Recognition of a Microbacterium DUF2017 protein by a helical minibinder

The target was a DUF2017 family protein from Microbacterium, possibly a single domain of it.

Target sequence: MELAEGEADYLTELLEQYRELVVSAPHHDPAVARLSPDAYPDDAEASAEFRRLTSDEVSERRFADLDVVLDLLRSRPSTASPGTPVTLRLDPVGQSAWLRALAGLRLVLATRIGIDDENPEAPGDPRYDVYEWLGYRQEMLLRSLEA

Its site was a largely helical surface bordered by loops, where nonpolar side chains lay among arginines and acidic residues. The starting design, a minibinder of 94 residues, met it mainly through helices 2 and 3.

Starting binder sequence: KRIRKEEIKELIEEAEKGGKSPEARAARYFARSLDDAVSSFNSGRISEDLFRVLLLDAKSILEVLIEKFSDSESSEIRERILALIEKFIKELKQ

Backbone model:
């Protein structure tokens, strides 16, 4: 994966904010609800049982993926020349961690922005450009797995 | 673009035959969640791009649960749901 140095810095900031959201997990946050939805909306006992069984395992997966991704970003060599791309070498574990982290981050952004069929773009919201840019990166990573 | 739901409906019917175990409840959850996401995409309530995000997120969670609940009630159903999610992701690339 190749990133401009400024892109790598910005992506690091986004993923750190996403990691903080996953850690703090405020129950009133709609994005947290999207990441851990109710399995049975009309059966509170079943929904609580499902959350009990899945919450720790799923949260541990998200943390592990974010740690892999952030470690790769933080350990990258600084470039001395502007415009020199940052190259991240991804093994299969790194590729999977990146795909899952980007999916979760984009789901949070979609929730924050309110993207849906009535508002497929969010005019006046600069976060929509970020959401699209992350989508481009996710697509490029998916294509590289098929090669 | 529309995703066909026949296989999802078959999976829901099979998942609904399961008992009250957490493993069977997980299978029913993912079958219904996939059906809801596909319905939202087919009706235009969500974009193709958001639908792809939902599929990839569901895939990652389901992979954790398949490992955790291996050789348990409804394990075949959970694996079929994952295969169907992967099929839909592939269809969206075309």
């Amino acid at each position: 994966m190749e990133l401009a140095e400024g892109e790598a810095d910005y992506l690091t900031e986004l993923l750190e904010q996403y990691r903080e959201l996953v850690v703090s997990a405020p129950h009133h946050d709609p994005a947290v609800a999207r990441l851990s939805p109710d399995a049975y909306p009309d059966d509170a006992e079943a929904s609580a049982e499902f959350r009990r069984l899945t919450s720790d395992e799923v949260s541990e997966r998200r943390f592990a993926d974010l740690d892999v991704v952030l470690d790769l970003l933080r350990s990258r060599p600084s470039t001395a020349s502007p415009g020199t791309p940052v190259t991240l070498r991804l093994d299969p574990v790194g590729q999977s961690a990146w795909l899952r982290a980007l999916a979760g981050l984009r789901l949070v952004l979609a929730t924050r922005i309110g993207i849906d069929d009535e508002n497929p773009e969010a005019p006046g919201d600069p976060r929509y450009d970020v959401y699209e840019w992350l989508g481009y990166r996710q697509e490029m990573l998916l294509r590289s797995l098929e090669a | 673009k529309r995703i066909r739901k026949e296989e999802i409906k078959e999976l829901i019917e099979e998942a609904e035959k399961g008992g009250k175990s957490p493993e069977a409840r997980a299978a029913r959850y993912f079958a219904r969640s996939l059906d809801d996401a596909v319905s939202s995409f087919n009706s235009g309530r969500i974009s193709e791009d958001l639908f792809r995000v939902l599929l990839l997120d569901a895939k990652s969670i389901l992979e954790v649960l398949i490992e955790k609940f291996s050789d348990s009630e409804s394990s075949e159903i959970r694996e079929r749901i994952l295969a169907l999610i992967e099929k839909f992701i592939k269809e969206l690339k075309q």

All structures and outcomes described here were computed, and none was measured in an experiment. Each candidate carried one or more swaps in the binder and was compared with the parent sequence, meaning the best design up to that point.

1. After D57S, the predicted affinity for the target was about the same. Asp57, on binder helix 3, had formed a salt bridge with target Arg62 and rested against target Leu107. The shorter, neutral serine only grazed these residues, which suggested that the charge pair was dispensable in this setting. The swap was not retained.

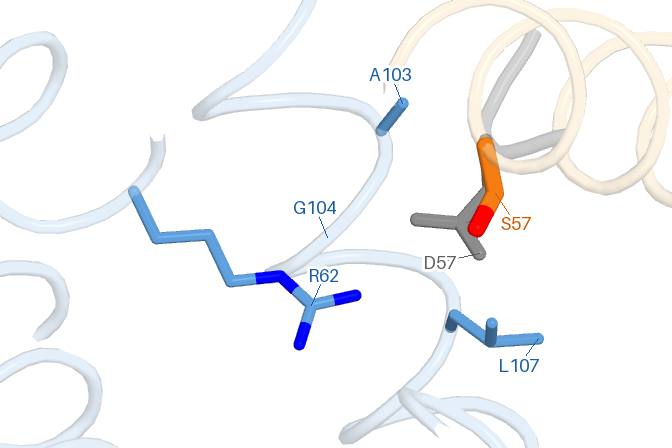
Close-up of D57S near target Arg62, Ala103 and Leu107, with the old side chain in gray, the new one in orange and target residues in blue. Only one of the repeated predictions is pictured each time, with dashes for its possible hydrogen bonds; the text counts only contacts that most of the models share.

2. The candidate combining Y29M, L54F and V64Q seemed, in the model, to bind less strongly than the parent sequence. Tyr29 on binder helix 2 had lain against target Ala39 and Phe50. On helix 3, Leu54 had brushed target Arg34 and Leu107, while Val64 had met target Glu57 and Arg61. The new complex could not be placed reliably, so the loss could not be traced to any one swap, and all were dropped.

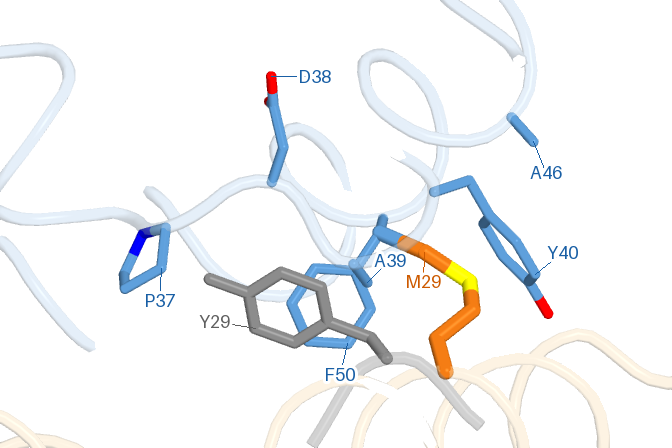
Close-up of Y29M with target Pro37, Asp38, Ala39, Tyr40, Ala46 and Phe50.

3. Versus the parent sequence, the K93L candidate was predicted to be much the stronger binder. Lys93, near the end of binder helix 4, had made a salt bridge with target Glu146. Leucine gave up that pairing but settled against target Leu142, Arg143 and Glu146, with a backbone hydrogen bond to Arg143. The stems of charged side chains offer nonpolar surface, and covering them along with Leu142 was probably worth more than an exposed ion pair. This candidate became the parent sequence.

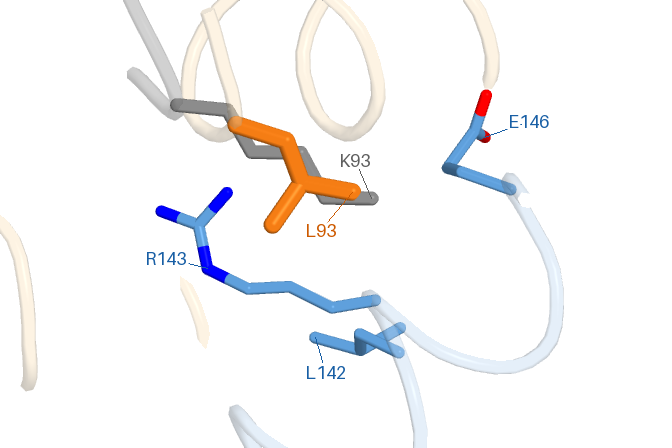
Close-up of K93L with target Leu142, Arg143 and Glu146.

4. In silico, V53S lowered affinity for the target. Val53 on binder helix 3 had fitted against target Arg106 and Leu107, whereas serine offered a hydrogen bond to Arg106 without that packing. Binder Arg52 also came close to the like charge of target Arg106. In these surroundings, the new bond apparently failed to repay the lost nonpolar contact, and valine stayed.

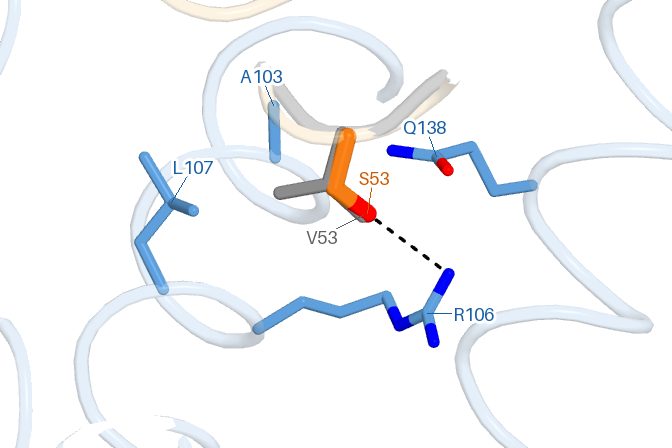
Close-up of V53S with target Ala103, Arg106, Leu107 and Gln138.

5. Engineered into the parent sequence, L50M and R52Y loosened predicted binding. Both lay on binder helix 3. Methionine, like the leucine before it, only skimmed target Ala110, Ile115 and Tyr131, and tyrosine leaned on target Leu142 as arginine had. These unchanged contacts did not explain the decline, and neither swap was kept.

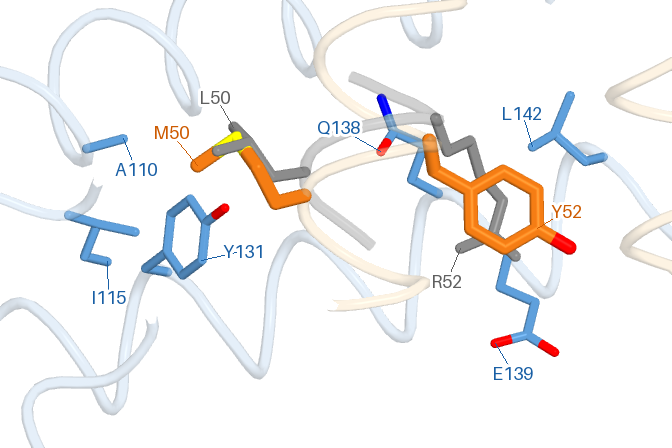
Close-up of L50M and R52Y with target Ala110, Ile115, Tyr131, Gln138, Glu139 and Leu142.

6. The computed effect of D49S on target engagement was an improvement. Asp49 on binder helix 3 had formed a salt bridge with target Arg106 and a hydrogen bond with target Tyr131. Serine simply hydrogen-bonded to Arg106. A carboxylate is costly to strip of water, and the target's Glu118 and Glu132 lay nearby, so a small neutral group may have served the arginine at a lower price. The swap was carried forward.

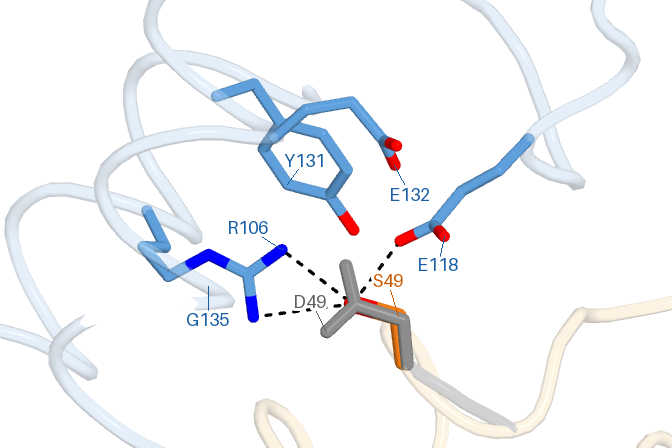
Close-up of D49S with target Arg106, Glu118, Tyr131, Glu132 and Gly135.

7. After S40K and I89V, the predicted affinity was higher. Ser40 on binder helix 2 had made no lasting contact, but lysine reached Asp117 in a target loop and formed a salt bridge. On helix 4, valine preserved the contact that isoleucine had made with target Leu142. The new charge pair was a plausible source of the gain, although neither swap was tested alone. Both entered the parent sequence.

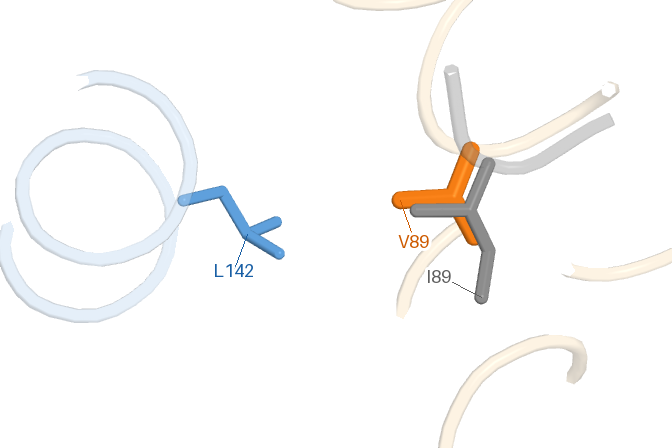
Close-up of I89V with target Leu142.

8. The candidate with R52M and F69E appeared, by computation, to bind about as strongly as the parent sequence. Methionine kept the contact of binder Arg52 with target Leu142, while shedding both a salt bridge to target Glu139 and an unfavorable approach to target Arg106. Those changes may have offset each other. Further along helix 3, Phe69 had only brushed target Phe50 and Thr54, and glutamate was similarly marginal beside target Leu53. The parent sequence stood.

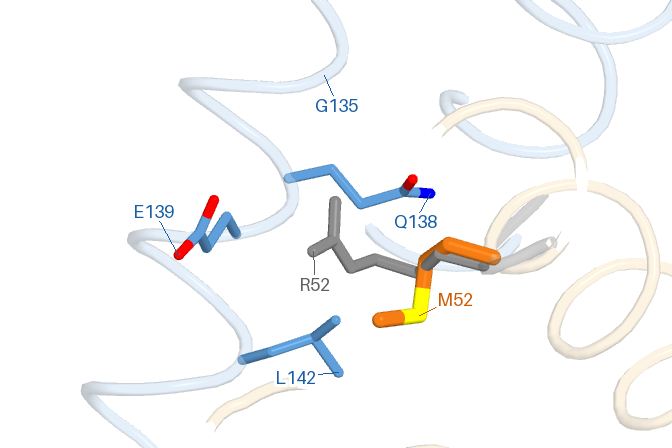
Close-up of R52M with target Gly135, Gln138, Glu139 and Leu142.

9. Versus the parent sequence, the candidate bearing Y29F and L93Q was predicted to be a far weaker binder. Phenylalanine kept the packing of binder Tyr29 on target Pro37, Asp38 and Ala39. Glutamine at binder position 93 hydrogen-bonded to the backbone of target Leu142 but no longer packed against target Arg143, and binder Arg52 lost its salt bridge to target Glu139. A penalty for putting a polar group in place of Leu93 would agree with candidate 3, but a role for the missing tyrosine hydroxyl could not be excluded. Both swaps were discarded.

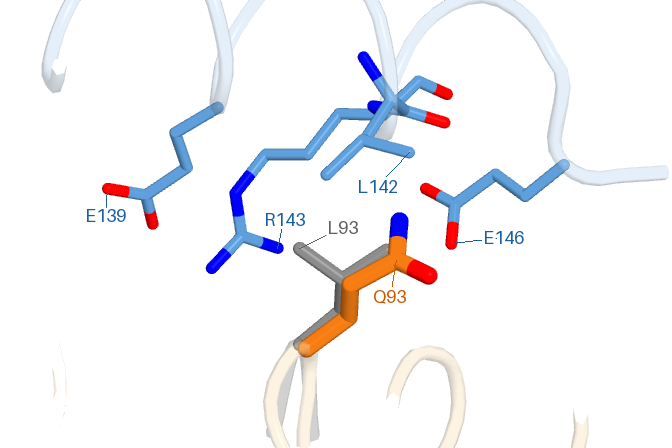
Close-up of L93Q with target Glu139, Leu142, Arg143 and Glu146.

10. In silico, A26E, S47M and R52K together reduced affinity. Glutamate on binder helix 2 lay against target Phe50, as alanine had, and methionine in a binder loop reached target Pro120 and Glu121, where serine had hardly touched Pro120. Lysine kept the salt bridge of binder Arg52 to target Glu139 but lost contact with target Leu142. Either a charge against the aromatic ring or the lost packing might have been responsible. None of the swaps was adopted.

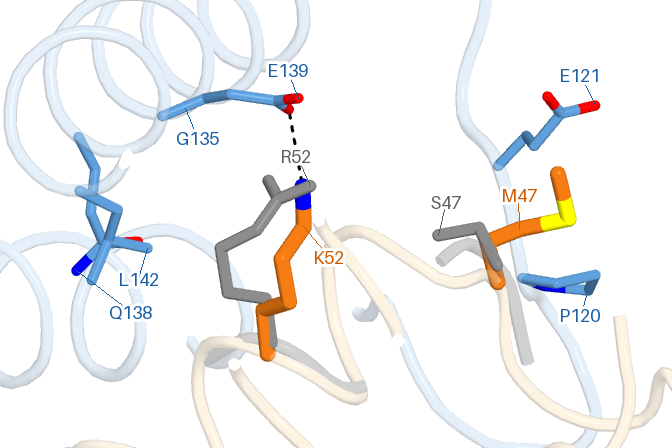
Close-up of R52K and S47M with target Pro120, Glu121, Gly135, Gln138, Glu139 and Leu142.

11. Introduced into the parent sequence, E67R left predicted binding essentially intact. Glu67 on binder helix 3 had paired with target Arg61, and the swap replaced this attraction with neighboring positive charges. Such tolerance suggested an exposed position, where water screened the charges and long side chains could move apart. Glutamate was retained.

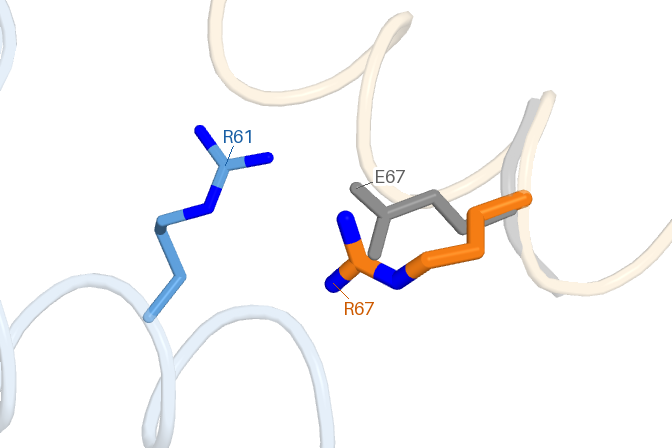
Close-up of E67R with target Arg61.

12. The modelled effect of L50V on target engagement was a large reduction. Binder Leu50 had lightly touched target Ala110, Ile115, Asp116 and Tyr131, whereas valine grazed only Tyr131. Binder Ile46 also lost its contact with target Asp117. Such light contacts hardly accounted for so large a loss. Leucine may have provided a shape that seated the start of helix 3, and valine, branched close to the backbone, is also less suited to helices. The swap was rejected.

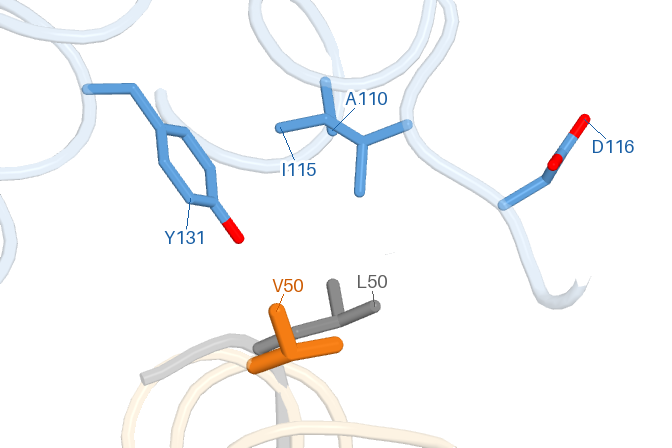
Close-up of L50V with target Ala110, Ile115, Asp116 and Tyr131.

13. After V53S and D57N, the computed affinity was higher. Binder Ser53 hydrogen-bonded to target Arg106 and Gln138 while lying against target Ala103 and Leu107. Binder Asn57 exchanged the salt bridge with target Arg62 for a hydrogen bond and added another to the backbone of target Leu35, as an amide can both donate and accept. Binder Leu54 now packed against target Leu107 as well. V53S had been unfavorable in candidate 4, so either asparagine outweighed its cost or the altered surroundings, which now included binder Ser49, suited serine better. Both swaps were carried forward.

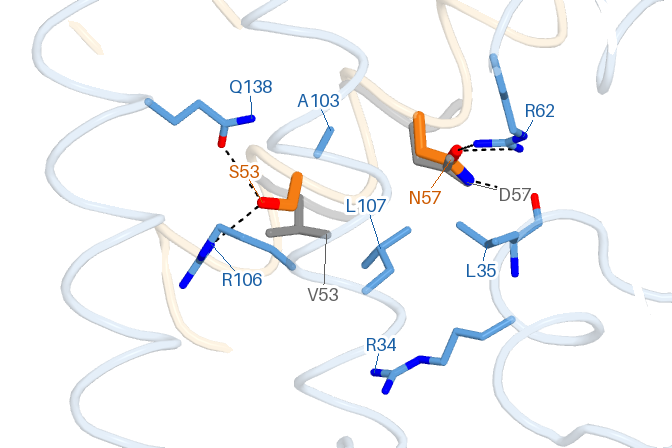
Close-up of V53S and D57N with target Arg34, Leu35, Arg62, Ala103, Arg106, Leu107 and Gln138.

14. The candidate with L50F, N57D and L93A seemed, in the prediction, to bind less strongly than the parent sequence. Phenylalanine made fuller contact than leucine with target Leu107, Ala110 and Ile115. Aspartate restored the salt bridge to target Arg62 but lost the bond to the target Leu35 backbone. Alanine kept its backbone bond to target Arg143 but was too short to cover target Leu142, Arg143 and Glu146. The added packing evidently did not rescue the combination, though the blame could not be divided. The parent sequence was unchanged.

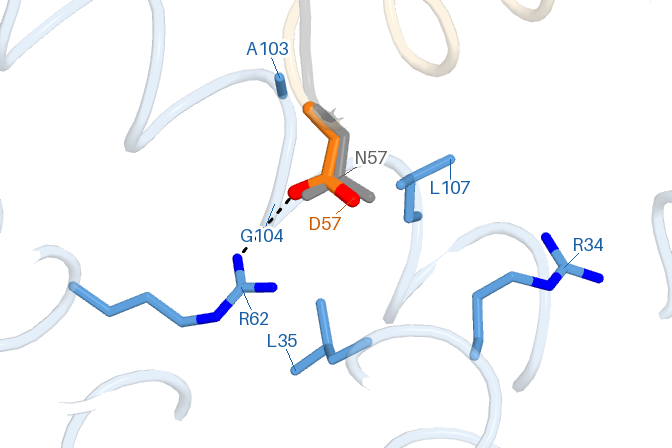
Close-up of N57D with target Arg34, Leu35, Arg62, Ala103, Gly104 and Leu107.

15. Versus the parent sequence, the candidate carrying F30L, D36N and A37Y was predicted to be the stronger binder. All lay on binder helix 2. Leucine kept the contact of phenylalanine with target Phe50 and added target Pro37. Neither Asp36 nor Ala37 of the binder had engaged the target steadily, but asparagine hydrogen-bonded to the backbone of target Ala39 and tyrosine brushed Pro37. Binder Tyr29 also gained contacts with target Asp38, Ala39 and Tyr40. The swaps probably improved the fit to this loop, although their separate shares were unknown, and all were kept.

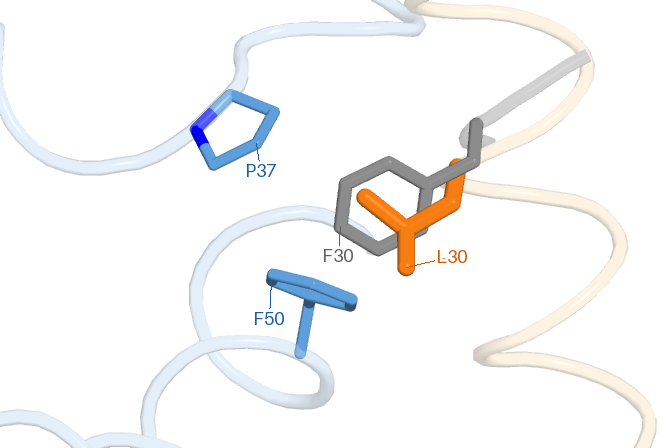
Close-up of F30L with target Pro37 and Phe50.

16. In silico, L30V did not appreciably alter affinity. Valine still met target Phe50 but no longer reached target Pro37, while binder Ser33 gained a hydrogen bond to the backbone of target Ala39. The Pro37 contact from this position thus appeared to be expendable or readily compensated. Leucine stayed.

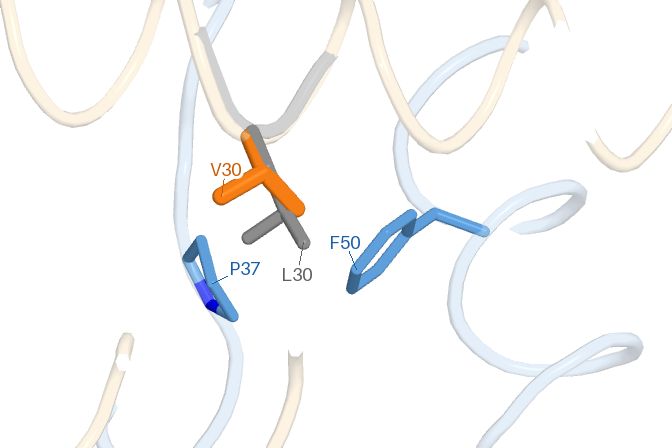
Close-up of L30V with target Pro37 and Phe50.

17. Placed in the parent sequence, Y29H preserved predicted binding. Binder Tyr29 had spread across target Pro37 through Tyr40, Ala46, Ser47 and Phe50, hydrogen-bonding to the backbone at Pro37 and Ala39. Histidine kept the Pro37 bond and contacts with Ala39, Ser47 and Phe50, and binder Ser33 again bonded to the target Ala39 backbone. A smaller ring able to donate a hydrogen bond apparently sufficed, but it brought no advantage and was not adopted.

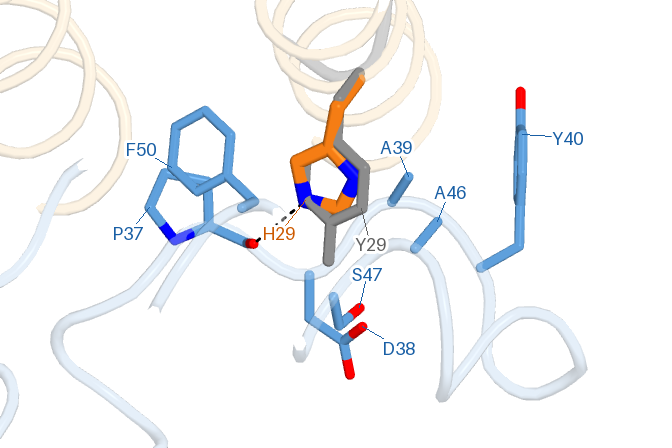
Close-up of Y29H with target Pro37, Asp38, Ala39, Tyr40, Ala46, Ser47 and Phe50.

The best design overall was candidate 15, which carried F30L, D36N, A37Y, S40K, D49S, V53S, D57N, I89V and K93L. It was predicted to bind far more strongly than the starting design, and its interface was modelled with confidence.

Final binder sequence: KRIRKEEIKELIEEAEKGGKSPEARAARYLARSLDNYVSKFNSGRISESLFRSLLLNAKSILEVLIEKFSDSESSEIRERILALIEKFVKELLQ

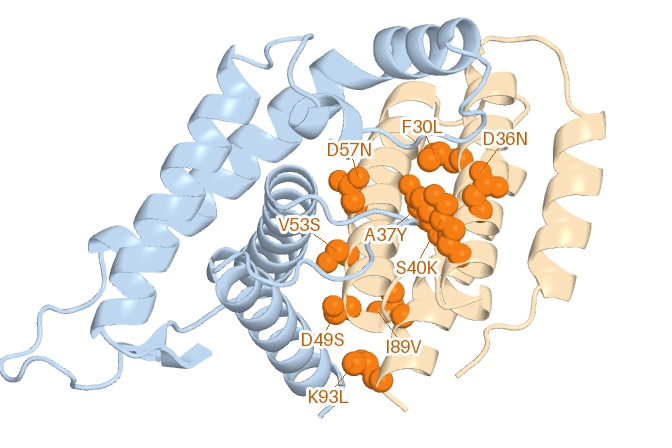
The whole final complex, with the target in pale blue, the binder in pale orange and side chains that differ from the start as orange spheres.

The predictions favored nonpolar cover on either side of a polar center. The clearest single gain came from leucine at binder position 93, against target Leu142, Arg143 and Glu146. Leucine was also preferred at binder position 50, near target Ile115 and Tyr131. Around target Pro37 and Phe50, the favored designs placed a hydrogen-bonding ring, tyrosine or histidine, at binder position 29 and a nonpolar leucine or valine at 30.

In the center, the predictions favored neutral hydrogen-bonding side chains over acids, even opposite arginine. Serine at binder position 49 suited target Arg106, and the pairing of Ser53 with Asn57 engaged target Arg106, Gln138, Arg62 and the Leu35 backbone. Binder Asn36 beside target Ala39 and binder Lys40 opposite target Asp117 each arrived in a favorable combination, whereas the charge at binder position 67 mattered little. The predictions argued against valine at binder position 50, against serine at 53 without its later neighbors and, less directly, against a polar or very short side chain at 93.